A tryptophan juts from a helix of the target, an MbcA/ParS/Xre family antitoxin from Pseudomonadota. Around it lie a second tryptophan and a stretch of nonpolar side chains, bordered by loops and the C-terminal tail. Our binder is a 77-residue miniprotein.

Target sequence: MHRQQSHTQVDTLGQRRINVSLPELMQAHKATTWSRVCLLREGIPARVIPILAPKLGWSQARLIQTMALPLSTVRKKISNGEKLNASQSERLLALVDLLAAAERIAERAGAPEDFDVCAWLGTWLLAPAPSLGGRSPASCFDTLEGFALVKGLLGALEHGIYL

Starting binder: DDDVEEFKRMLKELKREFRRRARRDGDDDFHFRLRVRFTNKNGRPFSFTFDANVPDPEVLELMLEFLYDFFRYLQNQ

Computed backbone of the complex, before any changes:
Amino acid sequence: MHRQQSHTQVDTLGQRRINVSLPELMQAHKATTWSRVCLLREGIPARVIPILAPKLGWSQARLIQTMALPLSTVRKKISNGEKLNASQSERLLALVDLLAAAERIAERAGAPEDFDVCAWLGTWLLAPAPSLGGRSPASCFDTLEGFALVKGLLGALEHGIYL
Amino acid sequence: DDDVEEFKRMLKELKREFRRRARRDGDDDFHFRLRVRFTNKNGRPFSFTFDANVPDPEVLELMLEFLYDFFRYLQNQ
Repeated sequence: MHRQQSHTQVDTLGQRRINVSLPELMQAHKATTWSRVCLLREGIPARVIPILAPKLGWSQARLIQTMALPLSTVRKKISNGEKLNASQSERLLALVDLLAAAERIAERAGAPEDFDVCAWLGTWLLAPAPSLGGRSPASCFDTLEGFALVKGLLGALEHGIYL
Repeated sequence: DDDVEEFKRMLKELKREFRRRARRDGDDDFHFRLRVRFTNKNGRPFSFTFDANVPDPEVLELMLEFLYDFFRYLQNQ
């Protein structure tokens, strides 16, 4: 008389890889390195870009160019609902990791819940920096080492900040 | 604005201290601790502490610029 139809999901990450969304990407820093490799091999939907760009206060073209991605190729993938390739996806994920880190910094600093972390980071990334000879932090993103530089900076702040 | 000028002063002294230590000690990590207090444009108070080691001197100045920009953005919210 009893029905047992519950089934424990075995691979939630696999479902995420097929249809990954921006909120799921914001959590990718918690995933294992192997899970991140698998995500990049599957590819991130190019249509994440039109969702992310306005949150940063950027145009789609600005976001694509900031990641040093080919503008026409990526625009075509957005139009066609295609996925970025692995190297293109890696740059997008690197930027999303920075945004996730900025959110953790703002939270640890006690910023109000209505603080727009995305807009703030978007402003900072494009603003001229005296320490960079007047170039912006985002000007470093033509290399993956540039993403790593900024990620290391944010990591040091995150682990050192408290109320 | 008094909060802004105080924060600028703290950052300037921190840069000076870093440069003095770099000349004297060479390779050592630079540790700093900075307490930030301000009131935003709506009268809401904020305060937080940064307590960090900086293993790369070239990152320090960019980090302080980030902190200044973060402070100004919070202040204007």

All structures and outcomes here are computed, so each verdict comes from a predicted complex and none from an assay.

That first tryptophan is W120. Every target residue discussed is numbered above 100, and every lower number belongs to the binder. The binder's second helix lies across the target's W120, W124, L153 and L157, while its second strand pairs with the tail at G160 and Y162. Each variant is made from, and compared with, the best design so far, called the working design.

## Variant 1: positions 33 and 61

The substitutions are R33->L and E61->N. R33, on the first strand, hydrogen-bonds to Y162, while E61, on the second helix, only grazes S131. The pair is flagged as probably binding more loosely than the working design.

L33 merely brushes Y162, and N61 stays marginal. F48 picks up I161, but leucine cannot replace arginine's hydrogen bond, a plausible cost that we cannot yet separate from the change at 61.

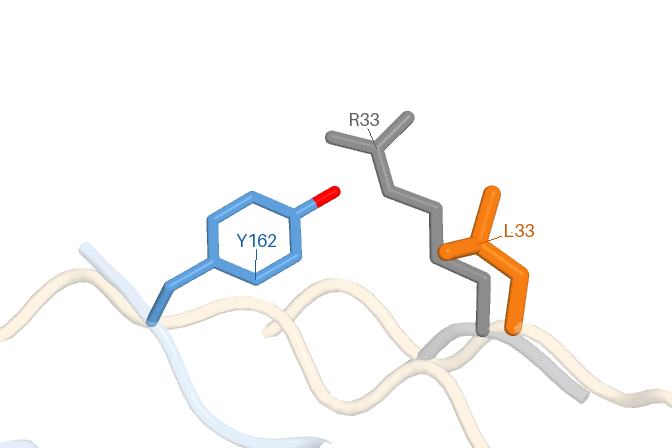
R33->L beside the target's Y162, with the old side chain gray, the new one orange and the target blue. Dashes in these pictures mark polar contacts in a single prediction; the text counts only contacts that most of the models share.

## Variant 2: positions 46 and 65

Next come F46->I and E65->L. F46, on the second strand, rests on P112. E65 lies against P130 and S131 and hydrogen-bonds to the serine's side chain and backbone. The predicted call on binding is much weakened.

I46 hardly reaches P112. L65 turns to W124, A127, A129 and P137, and L62 loses W124. The new nonpolar contacts may be a poor trade for the bonds to S131, though either substitution could be responsible.

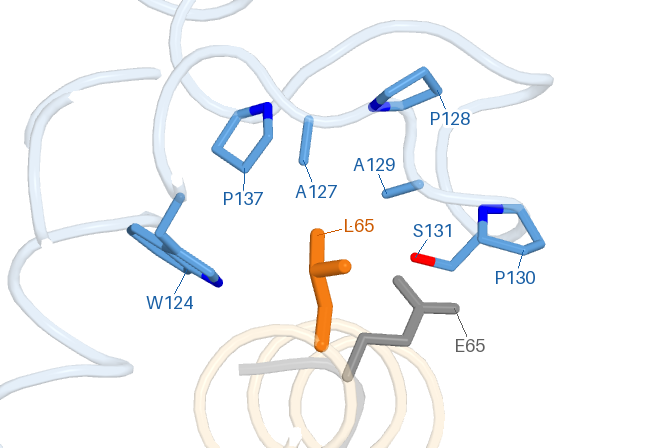
E65->L with the target's W124, the A127 to S131 stretch and P137.

## Variant 3: positions 61 and 65

E61->D and E65->P alter both the glutamate that skims S131 and the one that bonds to it. Here is what they do in the prediction: they lower affinity sharply.

D61 settles against S131, but P65 has no lasting contact, and F46, F48 and L62 each lose a partner. Proline cannot make glutamate's side-chain hydrogen bonds and tends to distort a helix, so both effects may contribute.

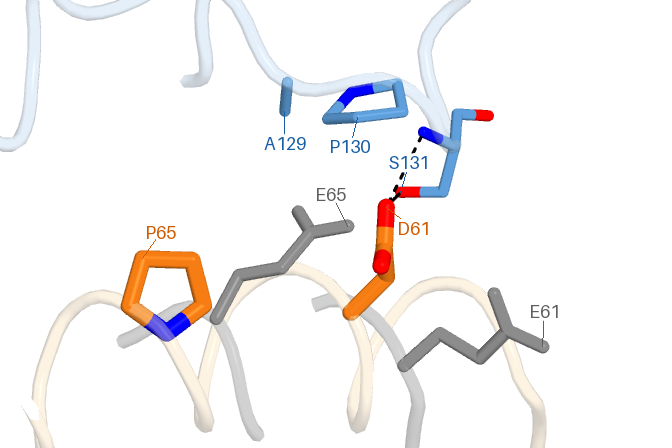
E65->P and E61->D near the target's A129, P130 and S131.

## Variant 4: position 33

R33->F changes only the arginine that hydrogen-bonds to Y162. It is flagged as a probably looser binder.

F33 finds no stable partner, not even the tyrosine ring. Both nonpolar replacements at 33 give up the same bond, which suggests that polar reach matters here in the starting pose.

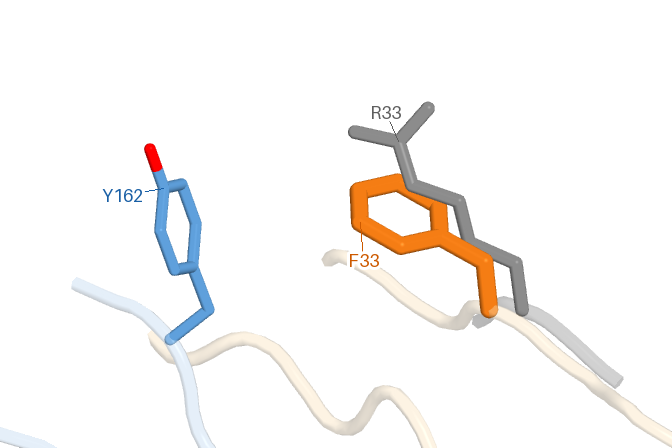
R33->F beside the target's Y162.

## Variant 5: positions 48 and 70

This variant combines F48->Y and F70->V. From the strand, F48 touches A109; from the helix, F70 contacts A106, A109, F115 and W120. Predicted binding comes out weakened.

Y48 only skims A109, V70 falls out of contact, and F50, L74 and Q77 lose packing too. Valine is probably too short and is a poor helix former, while the tyrosine hydroxyl may be awkward on this nonpolar patch.

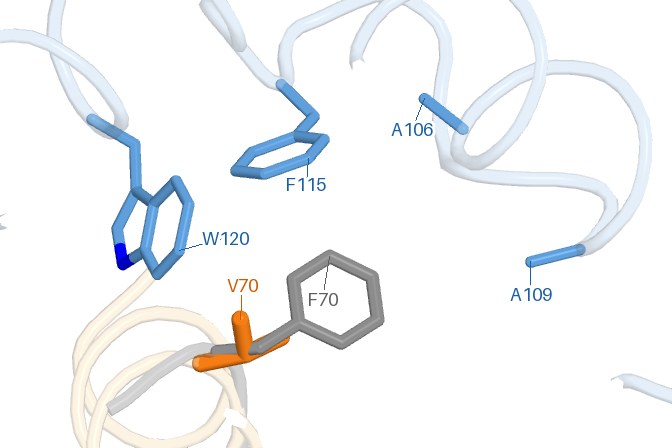
F70->V facing the target's A106, A109, F115 and W120.

## Variant 6: position 62

L62->D replaces a helix leucine nestled among W124, L132 and L153. The modelled effect is a steep drop in affinity.

D62 keeps L153 but leaves W124 and L132, and it hydrogen-bonds to S131 while E65 loses its hold there. The likely problem is a charge in a greasy pocket, whose new bonds merely displace existing ones.

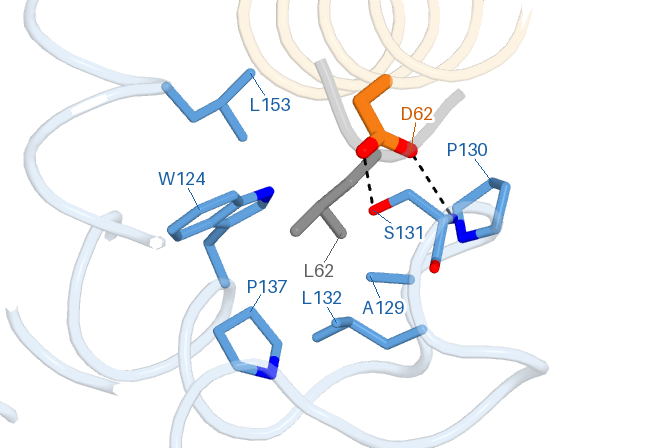
L62->D among the target's W124, S131, L132 and L153.

## Variant 7: positions 48 and 70

F48->L and F70->L replace the phenylalanine on A109 and the one spanning A106, A109, F115 and W120. The pair is flagged as probably binding more tightly than the working design.

L48 touches A109 and A111, and L70 keeps F115 and W120. T49 moves its backbone hydrogen bond from Y162 to A109, F50 trades L157 for A109, and R44 forms a salt bridge with D114. Leucine may be slim enough to let the strand resettle while still, unlike valine at 70, reaching the target. Neither substitution can be credited alone, and both are carried forward.

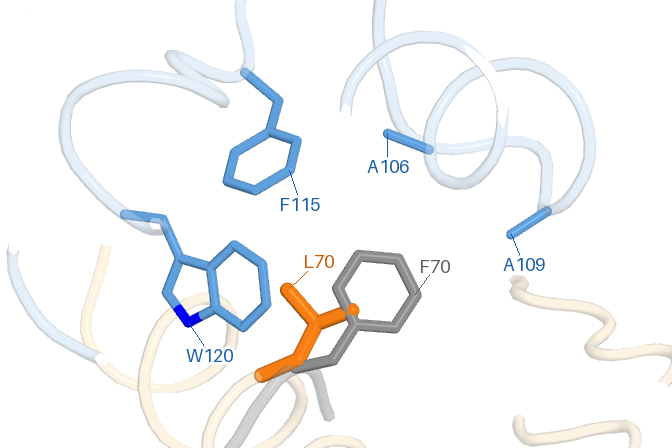
F70->L facing the target's A106, A109, F115 and W120.

## Variant 8: position 73

Y73->Q changes a helix tyrosine lying on F115 and W120. The computed call on binding is improved.

Q73 keeps both partners, and the binder shifts. T49 regains its backbone bond to Y162, F50 meets I161, and R44 exchanges D114 for a hydrogen bond to the G110 backbone. R44 and F46 both leave P112. A slimmer, flexible side chain may permit better seating along the tail. Q73 joins the working design.

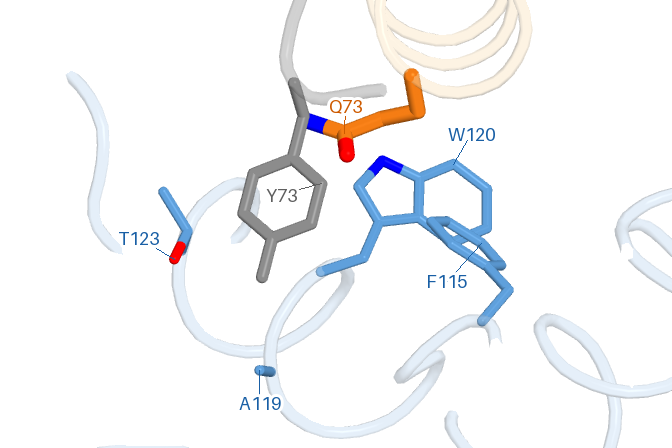
Y73->Q near the target's F115, A119, W120 and T123.

## Variant 9: position 59

V59->E alters a helix valine that touched L153 at the start but now has no consistent contact. In the model, this lowers affinity greatly.

E59 lies against L149, while R44 loses its bond to G110 and D51 its packing on Y162. A carboxylate beside leucine is probably costly, so even an apparently idle position can be constrained by its surroundings.

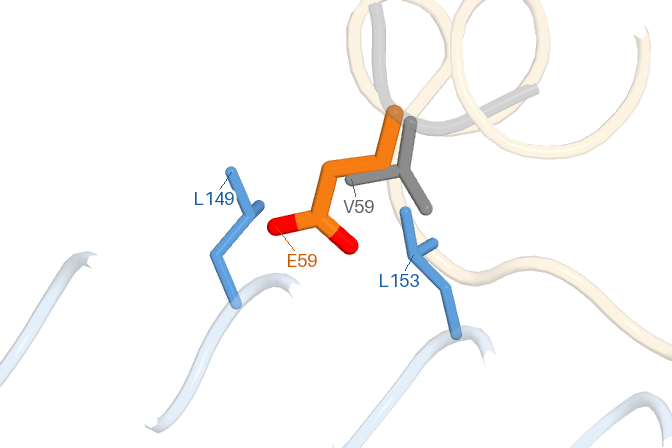
V59->E beside the target's L149 and L153.

## Variant 10: position 52

A52->Q lengthens a strand residue that just brushes A156. It is flagged as probably much looser in binding.

Q52 presses on A156, but D51 loses its backbone bond to G160, F50 leaves I161, and R44 releases G110. The larger side chain seems to disturb how the strand sits against the tail.

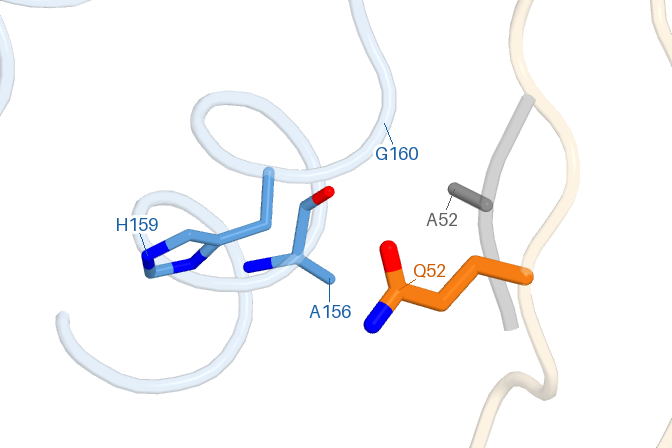
A52->Q near the target's A156, H159 and G160.

## Variant 11: positions 46 and 52

Now F46->I accompanies A52->Q. F46 only grazes A109 and G110, as A52 does A156. The predicted verdict is greatly weakened binding.

I46 remains peripheral, Q52 again meets A156, and F50 swaps I161 for L157. Since Q52 alone gives a large loss, we learn little about I46 beyond its failure to compensate.

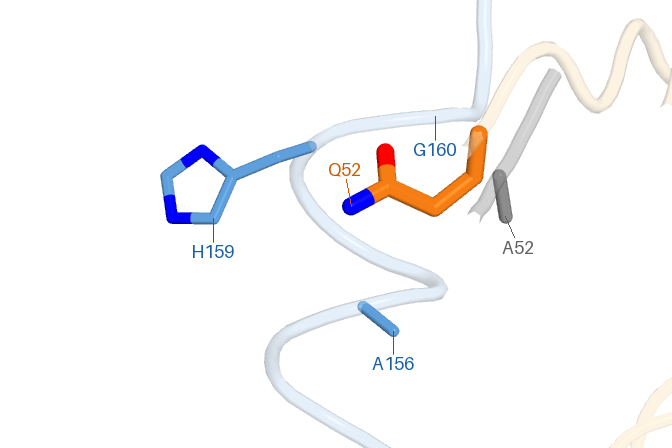
A52->Q, made together with F46->I, near the target's A156, H159 and G160.

## Variant 12: positions 47 and 52

S47->G is paired with A52->Q. S47 lightly touches Y162 and L163, and A52 lightly touches A156. Together they are expected to lower affinity.

G47 makes a backbone bond to A109, and Q52 bonds to the G160 backbone. L48 moves from A109 to I161, which F50 gives up. The loss is milder than with Q52 alone, perhaps because glycine lets the strand adapt.

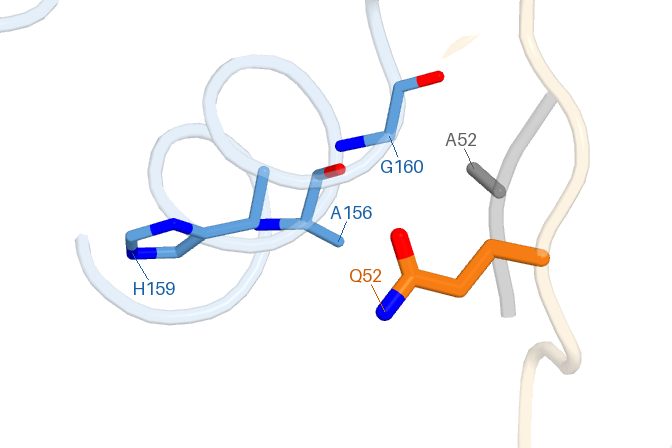
A52->Q, made together with S47->G, near the target's A156, H159 and G160.

## Variant 13: position 58

E58->Q removes the charge from a helix residue with no regular target partner. Its binding is flagged as probably indistinguishable from that of the working design.

Q58 hydrogen-bonds to the S131 backbone, and A52 and F66 gain some packing. An exposed bond may gain little over bonding to water. The working design keeps E58.

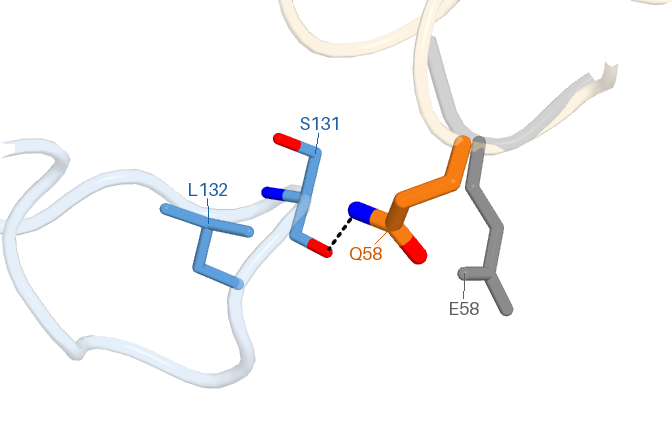
E58->Q beside the target's S131 and L132.

## Variant 14: positions 49 and 52

The substitutions are T49->D and A52->Q. T49 pairs its backbone with Y162, and A52 sits just at the edge of A156. The computed call is strongly weakened binding.

D49 bonds to the G160 backbone and leans on Y162, whose backbone now pairs with S47, so the strand has slipped in register. Q52 meets A156, and F50 again loses I161. Aspartate is a poor strand former, but Q52 could account for the loss by itself.

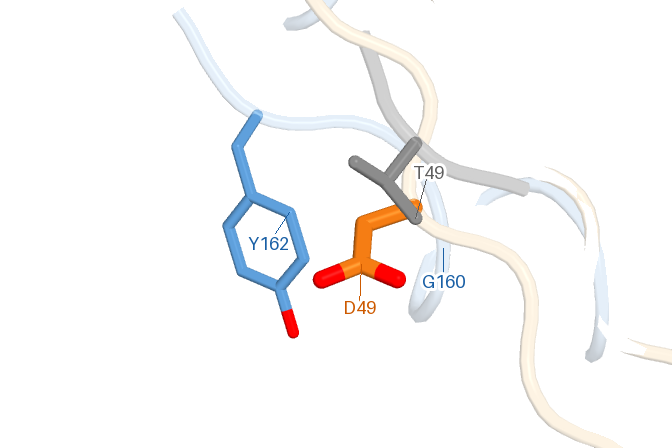
T49->D with the target's G160 and Y162, the old binder laid onto the new pose.

## Variant 15: positions 46 and 62

F46->I is combined with L62->M. F46 is in faint contact with A109 and G110, while L62 sits among W124, L132 and L153. Here is their predicted effect: affinity falls a long way.

I46 stays marginal, and M62 keeps L132 and L153 but misses W124. Methionine may fit less snugly than branched leucine, though I46 could share the blame.

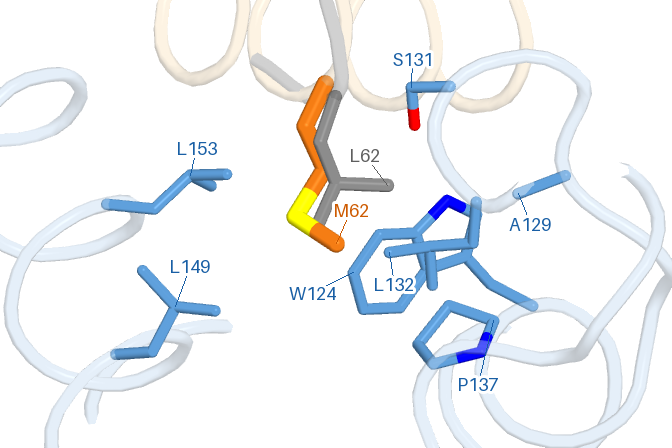
L62->M, made together with F46->I, among the target's W124, L132 and L153.

## Variant 16: positions 62 and 77

Here L62->M comes with Q77->M. L62 contacts W124, L132 and L153, and the terminal Q77 rests on P112 and F115. The pair is flagged as probably binding far more loosely.

M62 retains all of leucine's partners, M77 adds D114, and V59 gains L153, so the contacts do not explain the result. M62 is common to this variant and the previous one, which makes it a suspect, but it is never tested alone.

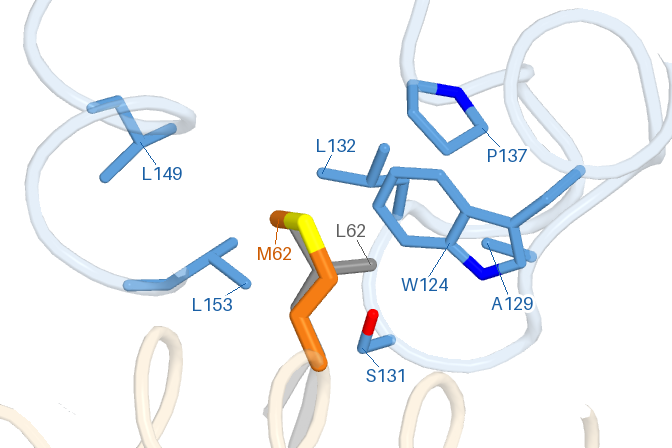
L62->M, made together with Q77->M, among the target's W124, L132 and L153.

## Variant 17: position 66

F66->W enlarges the central helix residue, which is enclosed by I105, W120, W124, L154 and L157. Binding is predicted to be much weakened.

W66 keeps these neighbors and adds L153, so lost contacts are not the explanation. The indole may be too bulky for the pocket, or may bury its NH without a partner.

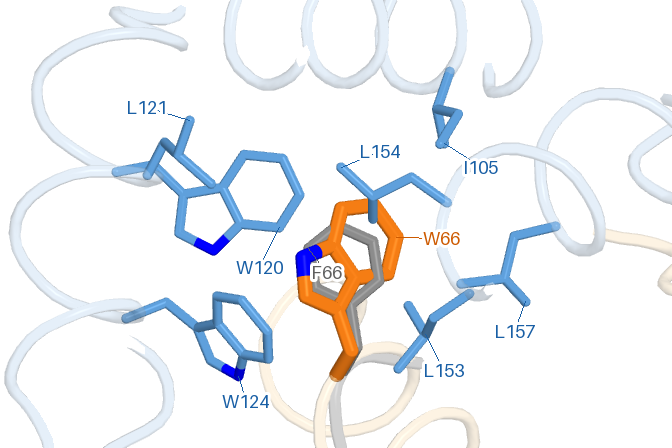
F66->W among the target's I105, W120, W124, L153, L154 and L157.

## Variant 18: position 69

D69->S shortens a helix residue that hydrogen-bonds to W120 and lies against W124. In the prediction, this leaves affinity about where it was.

S69 gives up W124 but keeps the bond to W120, suggesting that a small hydrogen-bonding group is enough. The working design retains D69.

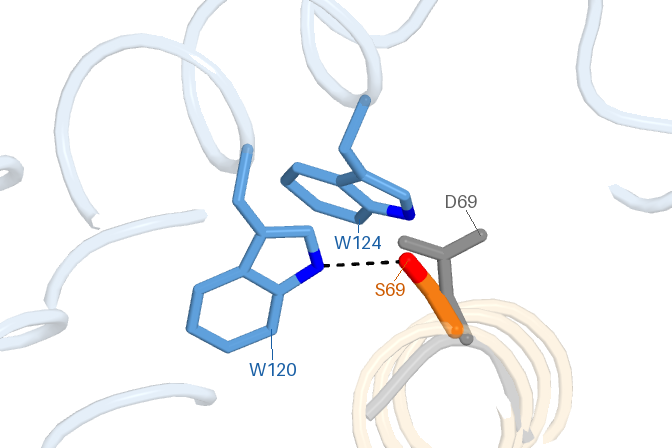
D69->S beside the target's W120 and W124.

## The resulting design

The best design is variant 8, carrying F48->L, F70->L and Y73->Q. It is predicted to bind far better than the starting binder, and its interface is modelled with confidence.

Final binder: DDDVEEFKRMLKELKREFRRRARRDGDDDFHFRLRVRFTNKNGRPFSLTFDANVPDPEVLELMLEFLYDLFRQLQNQ

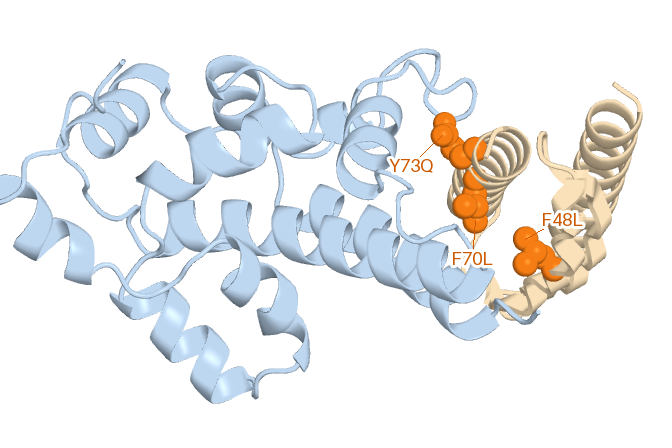
The whole final complex, with the target pale blue, the binder pale orange and the side chains that differ from the start as orange spheres.

## What this target wants

The predictions favor a closely fitted nonpolar core on the binder's helix: phenylalanine at 66 between the target's tryptophans and leucines, leucine at 62 against W124, L132 and L153, and M63 and L67, both untested, over L157. At the rim they favor polar partners, with glutamate at 65 for S131 and aspartate or serine at 69 for W120. Leucines at 48 and 70, taken together, and glutamine at 73 fare better than the original aromatics.

Along the strand, they favor backbone pairing of T49 with Y162 and D51 with G160, F50 against I161, and a small alanine at 52. Arginine at 33 is preferred to the nonpolar residues tried, at least in the starting pose.

The predictions disfavor acids at 59 and 62, tryptophan at 66 and glutamine at 52. Isoleucine at 46, methionine at 62, leucine or proline at 65 and valine at 70 also call for caution, although each appears only in combination. Added contacts often accompany weaker predicted binding here, so judge a substitution also by what it displaces.